# Reshaping a nanobody against an archaeal DUF1858 protein

The target is a DUF1858 domain-containing protein from a Candidatus Woesearchaeota archaeon.

Target sequence: MAEKITKDMKIGEVVQKHPETALVMTSHGLHCVGCQIAAFESIEQGCKGHGMDDKQIDEMIKEMNKAVEEEDKNKE

Starting nanobody, numbered sequentially along the chain: QVQLVESGGGLAQAGGSLRLSCAASGRTDSTAVDAWFRQPPGKEREFVAAGIVSRPRTYYADSVKGRFTISRDNAKNTVYLQMNSLKPEDTAVYYCAAADRLNVLGDEDFDYWGQGTQVTVSS

Predicted complex (target, then binder):
């Protein structure tokens, strides 16, 4: 239930398990040129590569977890 | 085959409003995401707004939050971008885009694109 995406998780694994999180990351300015590189980077690594600070990363993670929670409710 | 055609661009004054339309032909129920991107002069294309077709969920770039609204008219297969409180920095070619899946990370993951419509905002 409390599926907590954290910034040390790999982008590719998070998106594969929770496809709805990709659009959240896109809305924060993330894009993956060659998704293979993003697949094994952590969320923190990708965000810092795009110039995000820790506060911006935490805010994005909160939105990602909210999107996952909303999708989990629709699966029941 | 899905085709997207933007309209509604043009010249506006700072503080003014424009509404962009994105008409889809050949659209099926497989579309999961509708989005708008823009390319300012001399800059890379950037995200503006997106909506999830199956959920009342929308996302906006920080630079347009509170000023722009994405919406959809399912009967007309048309997506809109209402742009209020326009600023000169909103000057760009605006593109509508669509994807058949939710896992769209960046503009490279969008499946369908319009040819773009110019929006110019003068001070």
């Amino acid at each position: 239930m409390a599926e907590k995406i954290t910034k040390d998780m790999k982008i590719g694994e998070v998106v594969q398990k929770h496809p709805e999180t990709a659009l959240v990351m896109t809305s924060h300015g993330l894009h993956c040129v060659g998704c293979q590189i993003a697949a094994f980077e952590s969320i923190e690594q990708g965000c810092k590569g795009h110039g995000m600070d820790d506060k911006q990363i935490d805010e994005m993670i909160k939105e990602m977890n909210k999107a996952v929670e909303e999708e989990d409710k629709n699966k029941e | 085959q899905v085709q997207l055609v933007e309209s509604g661009g043009g010249l506006a004054q700072a503080g003014g409003s424009l509404r962009l339309s994105c008409a889809a032909s050949g659209r099926t129920d497989s579309t999961a995401v509708d989005a708008w991107f823009r390319q300012p002069p001399g800059k890379e294309r950037e995200f503006v707004a997106a909506g999830i077709v199956s959920r009342p969920r929308t996302y906006y770039a920080d630079s347009v939050k509170g000023r722009f609204t994405i919406s959809r008219d399912n009967a007309k297969n048309t997506v809109y971008l209402q742009m209020n409180s326009l600023k000169p920095e909103d000057t760009a070619v605006y593109y509508c885009a669509a994807a058949d899946r939710l896992n769209v990370l960046g503009d490279e993951d969008f499946d369908y694109w319009g040819q773009g419509t110019q929006v110019t905002v003068s001070s």

Every structure and binding effect here is a model's prediction, not a measurement.

## L102I and N103G

In the binder's CDR3, L102 rests against the target's P19 and E20, and N103 against P19. Is the L102I/N103G variant worth pursuing?

Not for binding, which is predicted to stay about the same. Both new residues only graze the target, and binder A50 and Y59 lose contact with target L23 and S27, respectively. The contacts don't explain why this costs so little. The starting design remains the current lead.

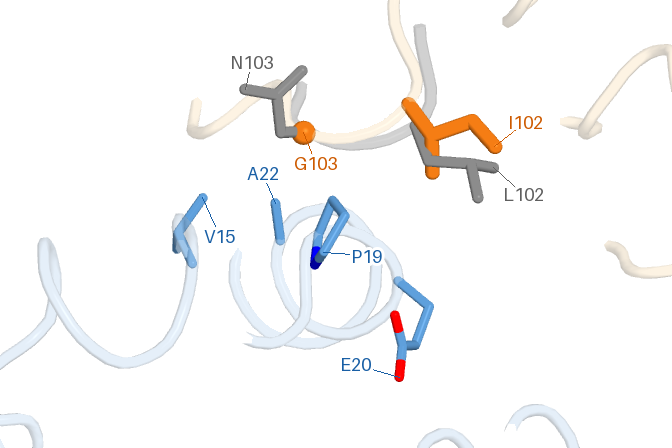
L102I and N103G near target V15, P19, E20 and A22, with old side chains gray, new ones orange and target residues blue. Only one of the repeated predictions is pictured each time, with dashes for its possible hydrogen bonds; some don't hold up in repeat predictions, and the text doesn't count them.

## I52F, L102F and F110A

CDR2's I52 sits against target L23, which CDR3's F110 brushes, while L102 covers target P19 and E20. Does combining I52F, L102F and F110A affect binding?

It seems to: predicted binding weakens sharply, and the model cannot place the binder reliably. Any of the three could be responsible.

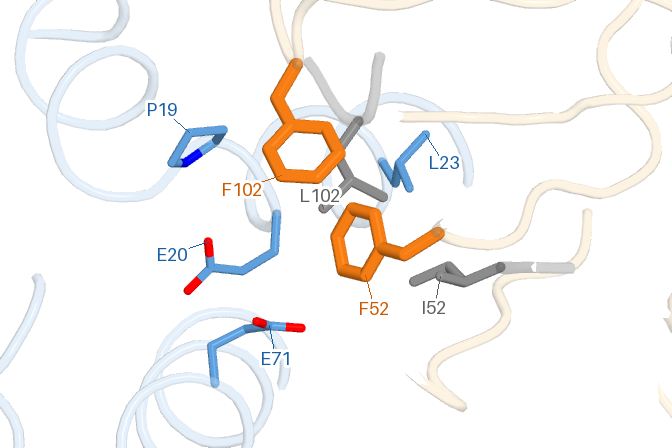
L102F and I52F with target P19, E20, L23 and E71.

## L105A and E108Q

In CDR3, L105 nestles against the target's M25 and L30, and E108 skims the target's C32, V33 and G34. Would L105A with E108Q make a stronger or weaker candidate?

Much weaker, the model suggests, with no dependable pose. Alanine may be too short to reach that hydrophobic patch, though E108Q could contribute.

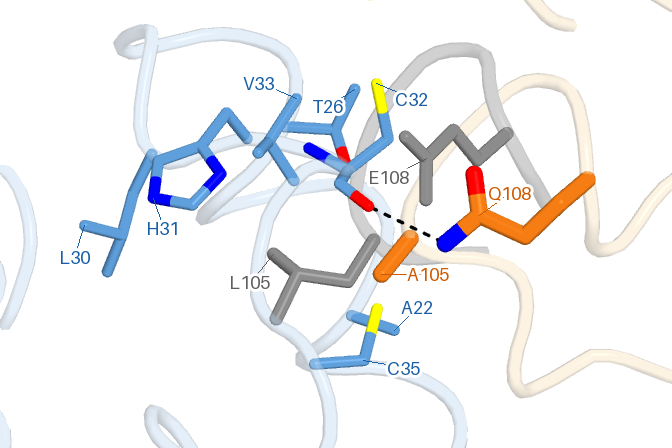
L105A and E108Q with target T26, L30, H31 and C32.

## L105M

This substitution puts a flexible methionine in place of the leucine touching target M25 and L30. What does L105M do to affinity?

It lowers predicted affinity and leaves the pose uncertain. Both side chains are greasy, so leucine's branched shape probably matters too.

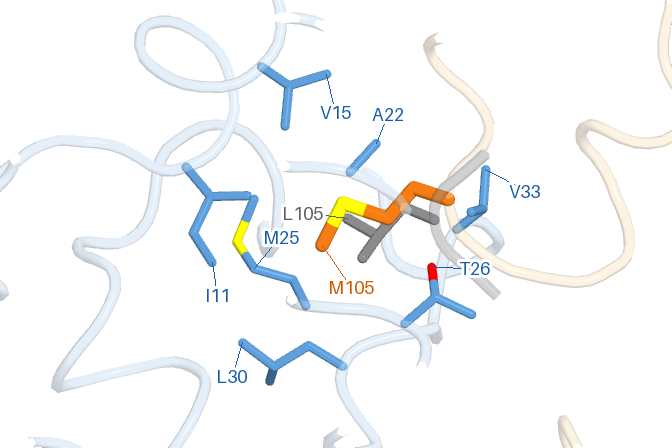
L105M with target I11, M25, T26 and L30.

## L102W and N103D

Binder L102 and N103 share target P19, with L102 also touching E20. Which way do L102W and N103D shift affinity?

Upward, by prediction, and this variant becomes the current lead. W102 keeps target P19 and E20 and reaches E71, while D103 meets V15 and P19. Binder Y59 gains a hydrogen bond to the backbone of target E20 but loses S27. Tryptophan's broad ring plausibly covers more surface, although neither substitution is tested alone.

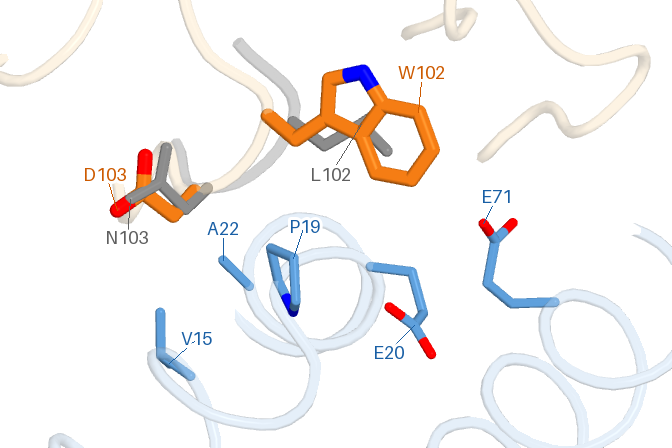
L102W and N103D with target V15, P19, E20 and E71.

## L105Y and D107E

Binder L105 touches target M25 and L30, while nearby D107 has no lasting contact. After L105Y and D107E, does the binder hold on more or less avidly?

Less avidly, the model predicts. Y105 keeps both partners and adds target I11, H31 and C32, while E107 still makes no stable contact. Touching more residues need not mean a better fit.

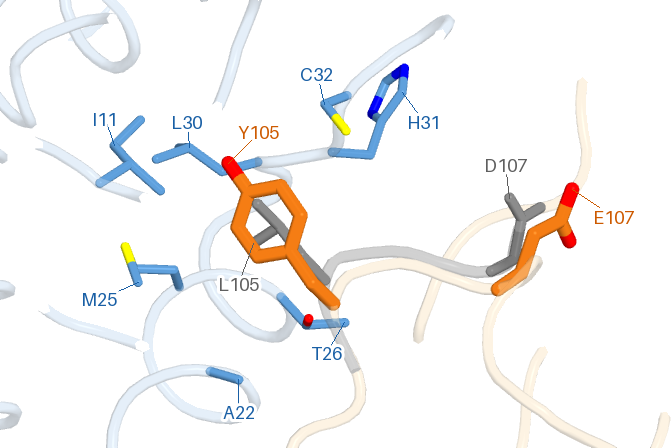
L105Y and D107E with target I11, M25, L30, H31 and C32.

## D103M

The current lead's D103 lies against target V15 and P19. Is D103M worth pursuing?

No, it is predicted to bind far worse. M103 keeps V15 but loses P19. Although both target residues are nonpolar, methionine may be too long to settle between them.

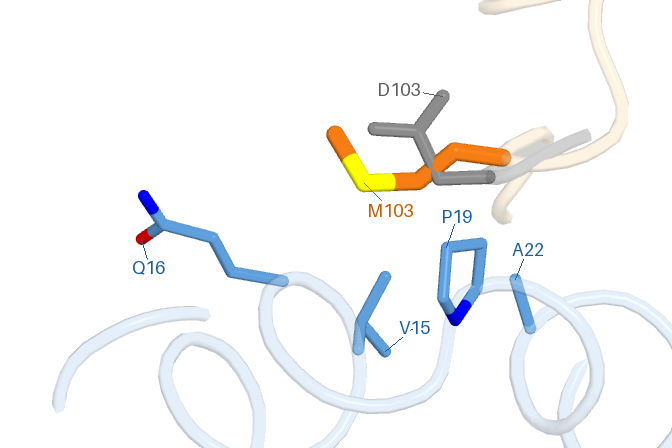
D103M with target V15, Q16, P19 and A22.

## P56G and D103T

CDR2's P56 has no regular partner on the target, while D103 touches target V15 and P19. Do P56G and D103T affect binding?

They seem to: modelled binding weakens. T103 keeps both contacts and G56 adds none, but binder Y59 loses its hydrogen bond to target E20. Glycine might loosen CDR2, or branched threonine might sit awkwardly.

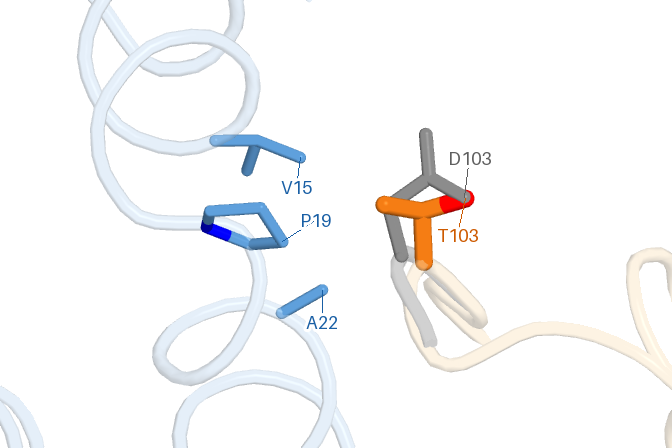
D103T with target V15, P19 and A22.

## G106P and E108M

The backbone of CDR3's G106 hydrogen-bonds to target T26, and E108 grazes the stretch from target C32 to G34. Would G106P with E108M be a stronger or weaker candidate?

Far weaker in the prediction, with no convincing pose. Proline restricts the backbone and lacks an amide hydrogen, so it may disrupt the bond to T26. E108M's share is unknown.

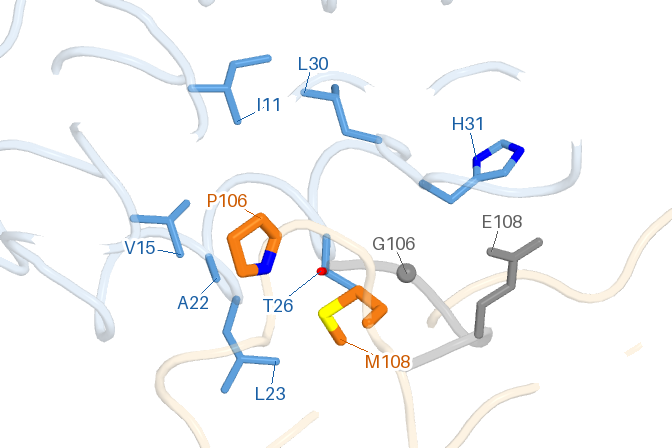
G106P and E108M laid onto the current lead's pose, with target L23, T26, L30 and H31.

## D103A

Here the binder's aspartate against target V15 and P19 shrinks to alanine. What does D103A do to affinity?

It leaves predicted affinity about unchanged, so the current lead keeps D103. A103 only brushes target V15, P19 and A22. The charge seems dispensable, which hints that W102 supplied the earlier gain.

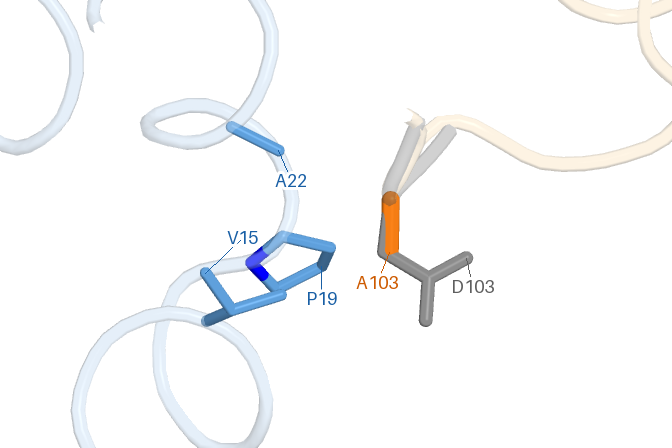
D103A with target V15, P19 and A22.

## L105Y and E108Y

Binder L105 leans on target M25 and L30, and E108 sits loosely by target C32 to G34. Which way do L105Y and E108Y move affinity?

Downward, the model expects. Y105 adds target I11 to leucine's contacts, and Y108 just grazes C35. Both variants carrying Y105 fall short, suggesting that its ring suits the patch poorly, though it is never tested alone.

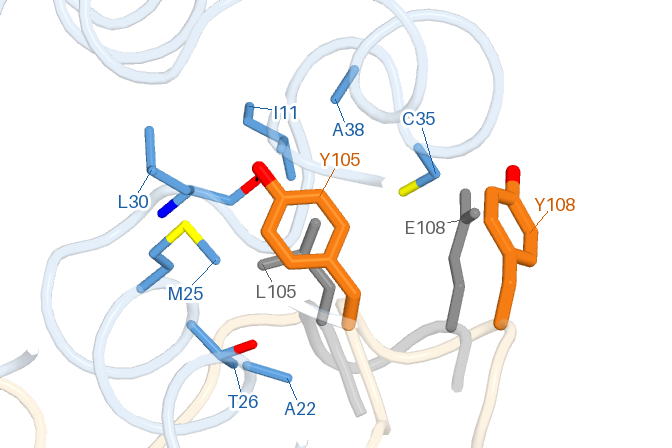
L105Y and E108Y with target I11, M25, L30 and C35.

## W102L and V104Y

Binder W102 spans target P19, E20 and E71. Binder V104 touches target L23 and hydrogen-bonds to T26 through its backbone. After W102L and V104Y, is binding more or less avid?

Much less avid, by prediction, and no reliable pose emerges. Leucine presumably gives up tryptophan's reach, while tyrosine may crowd the loop near T26.

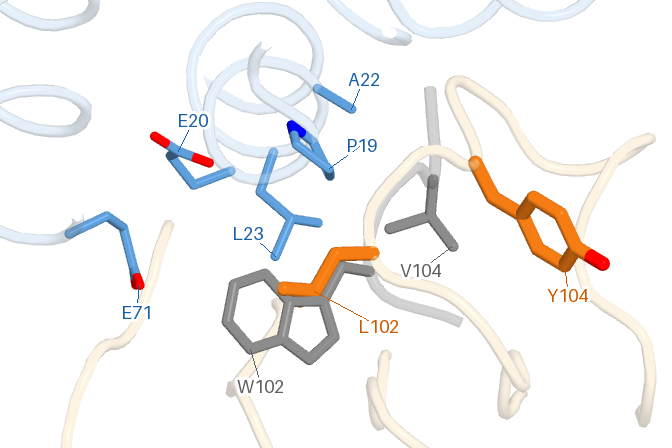
W102L and V104Y with target P19, E20, L23 and E71.

## V33D and R57M

V33 in the binder's CDR1 touches target L23, and R57 in CDR2 forms salt bridges with target E70 and E71. Is V33D/R57M worth pursuing?

No, predicted binding is far worse, and the model finds no trustworthy placement. Either could hurt: aspartate puts a charge beside a greasy leucine, and methionine cannot form salt bridges.

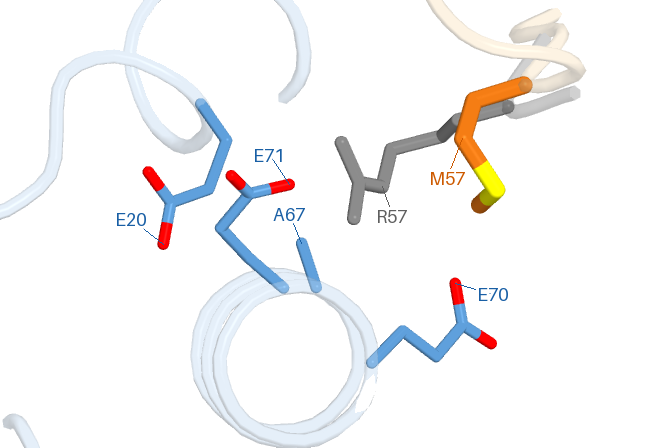
R57M laid onto the current lead's pose, with target E20, A67, E70 and E71.

## G106Q

Binder G106 meets the target through its backbone hydrogen bond to T26. Does G106Q affect binding?

It seems to: predicted binding weakens. Q106 reaches target Q36 and I37, and binder L105 picks up target A22, but the T26 bond disappears. A side chain here probably pushes the loop out of position.

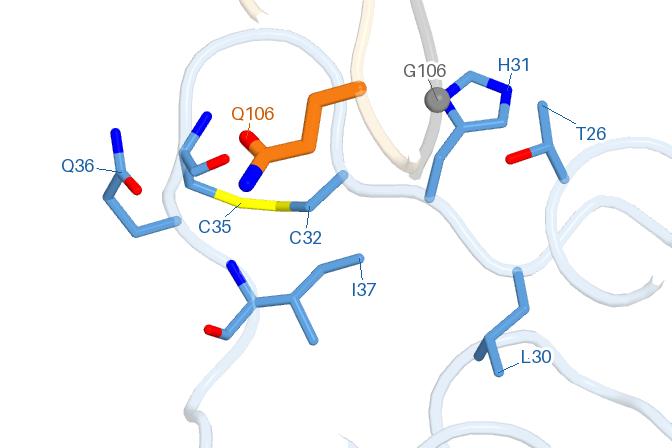
G106Q with target T26, Q36 and I37.

## A50L, I52L and L105K

CDR2's A50 and I52 both touch target L23, while L105 contacts target M25 and L30. Would A50L, I52L and L105K make a stronger or weaker candidate?

Far weaker, the model predicts, without settling on a pose. Charged lysine is a doubtful match for a hydrophobic patch, and the two leucines might crowd L23.

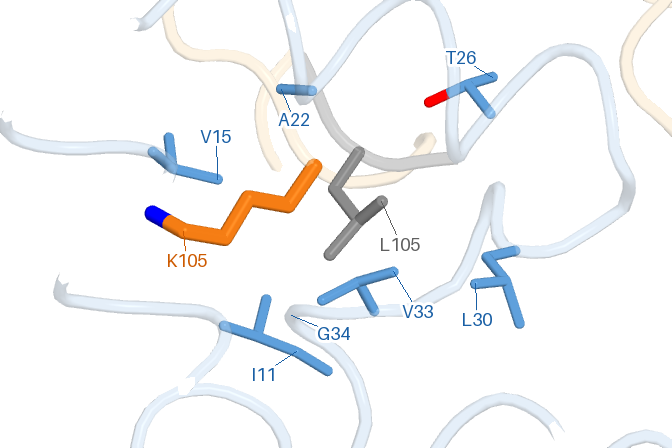
L105K with target I11, V15, T26 and L30.

## I52F

Binder I52 rests on target L23. What does I52F alone do to affinity?

It raises predicted affinity, giving a new current lead. F52 covers target E20 as well as L23, probably thanks to its wider ring. Binder Y59 trades its E20 hydrogen bond for contacts with target S27 and E63, and binder V104 lets go of L23. The earlier setback involving I52F likely came from its companion substitutions or the different CDR3.

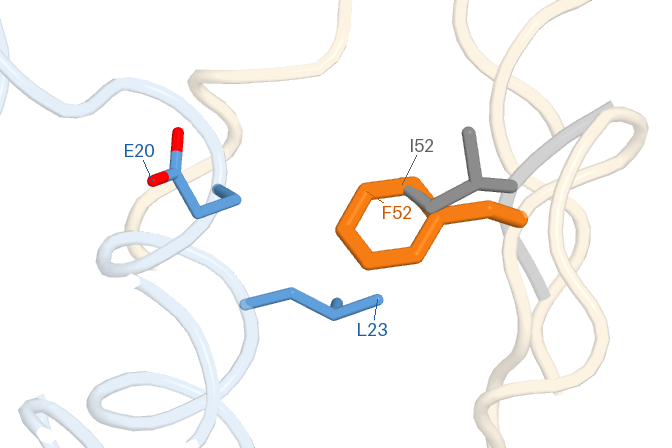
I52F with target E20 and L23.

## V33I, P56D and E108H

Binder V33 touches target L23, P56 makes no lasting contact, and E108 skims target C32. Which way do V33I, P56D and E108H shift affinity?

Upward, the model expects, and all three join the current lead. Each position keeps its previous contacts, while binder R57 now also presses against target E71. Isoleucine may fill the space beside L23 better, but the contacts don't single out a cause.

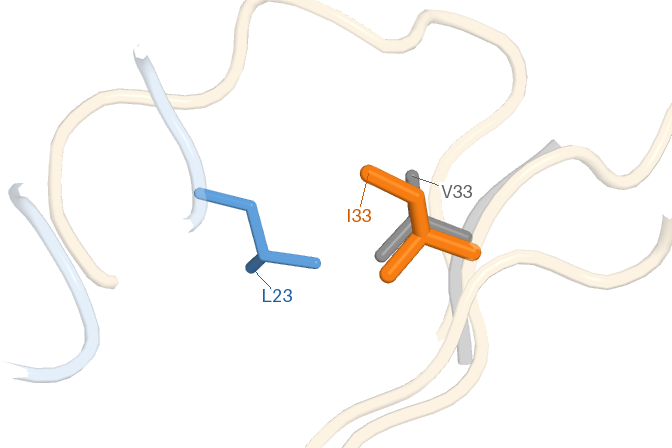
V33I with target L23.

## R57K, W102F and G106T

Binder R57 pairs with target E70 and E71, W102 covers target P19, E20 and E71, and G106 hydrogen-bonds to target T26. After R57K, W102F and G106T, is binding more or less avid?

Much less avid in the prediction, with no credible pose. Lysine offers fewer hydrogen bonds, phenylalanine has less reach, and threonine may distort the loop. Their effects cannot be separated.

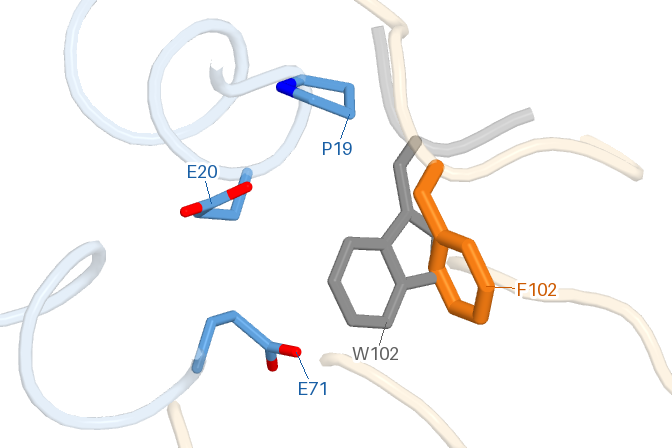
W102F laid onto the current lead's pose, with target P19, E20 and E71.

## What this target wants

The best design carries V33I, I52F, P56D, L102W, N103D and E108H. It is predicted to bind far better than the start, with moderate confidence in its interface.

Final sequence: QVQLVESGGGLAQAGGSLRLSCAASGRTDSTAIDAWFRQPPGKEREFVAAGFVSRDRTYYADSVKGRFTISRDNAKNTVYLQMNSLKPEDTAVYYCAAADRWDVLGDHDFDYWGQGTQVTVSS

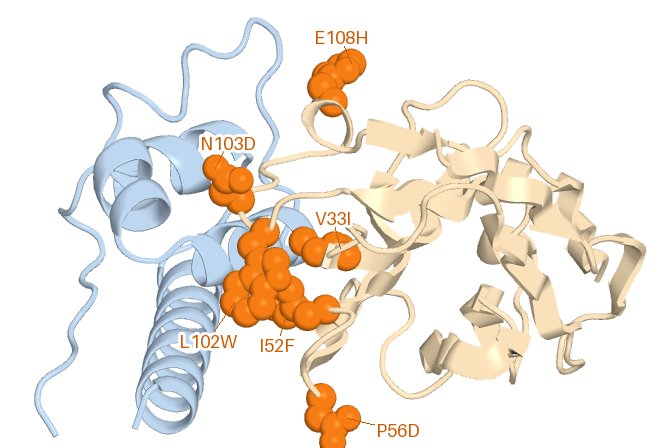
The final complex, with the target pale blue, the binder pale orange and the changed side chains as orange spheres.

The predictions favor a nonpolar surround for target L23, built from binder I33, A50, F52 and Y59, with framework F47 against target T26 and S27. Only F52's benefit is shown in isolation. They also favor tryptophan at binder position 102, across target P19, E20 and E71, and designs that keep arginines facing the acidic patch: R55 with target E71, and R57 with E70 and E71.

In CDR3, the predictions favor a compact residue such as aspartate or alanine at 103, and leucine at 105 against target M25. V104 and G106 anchor the loop to target T26 through their backbones. They disfavor methionine at 103 or 105 and glutamine at 106. From combined substitutions, they more tentatively warn against any other replacement at 105 or 106, a charge beside target L23, and the loss of binder R57.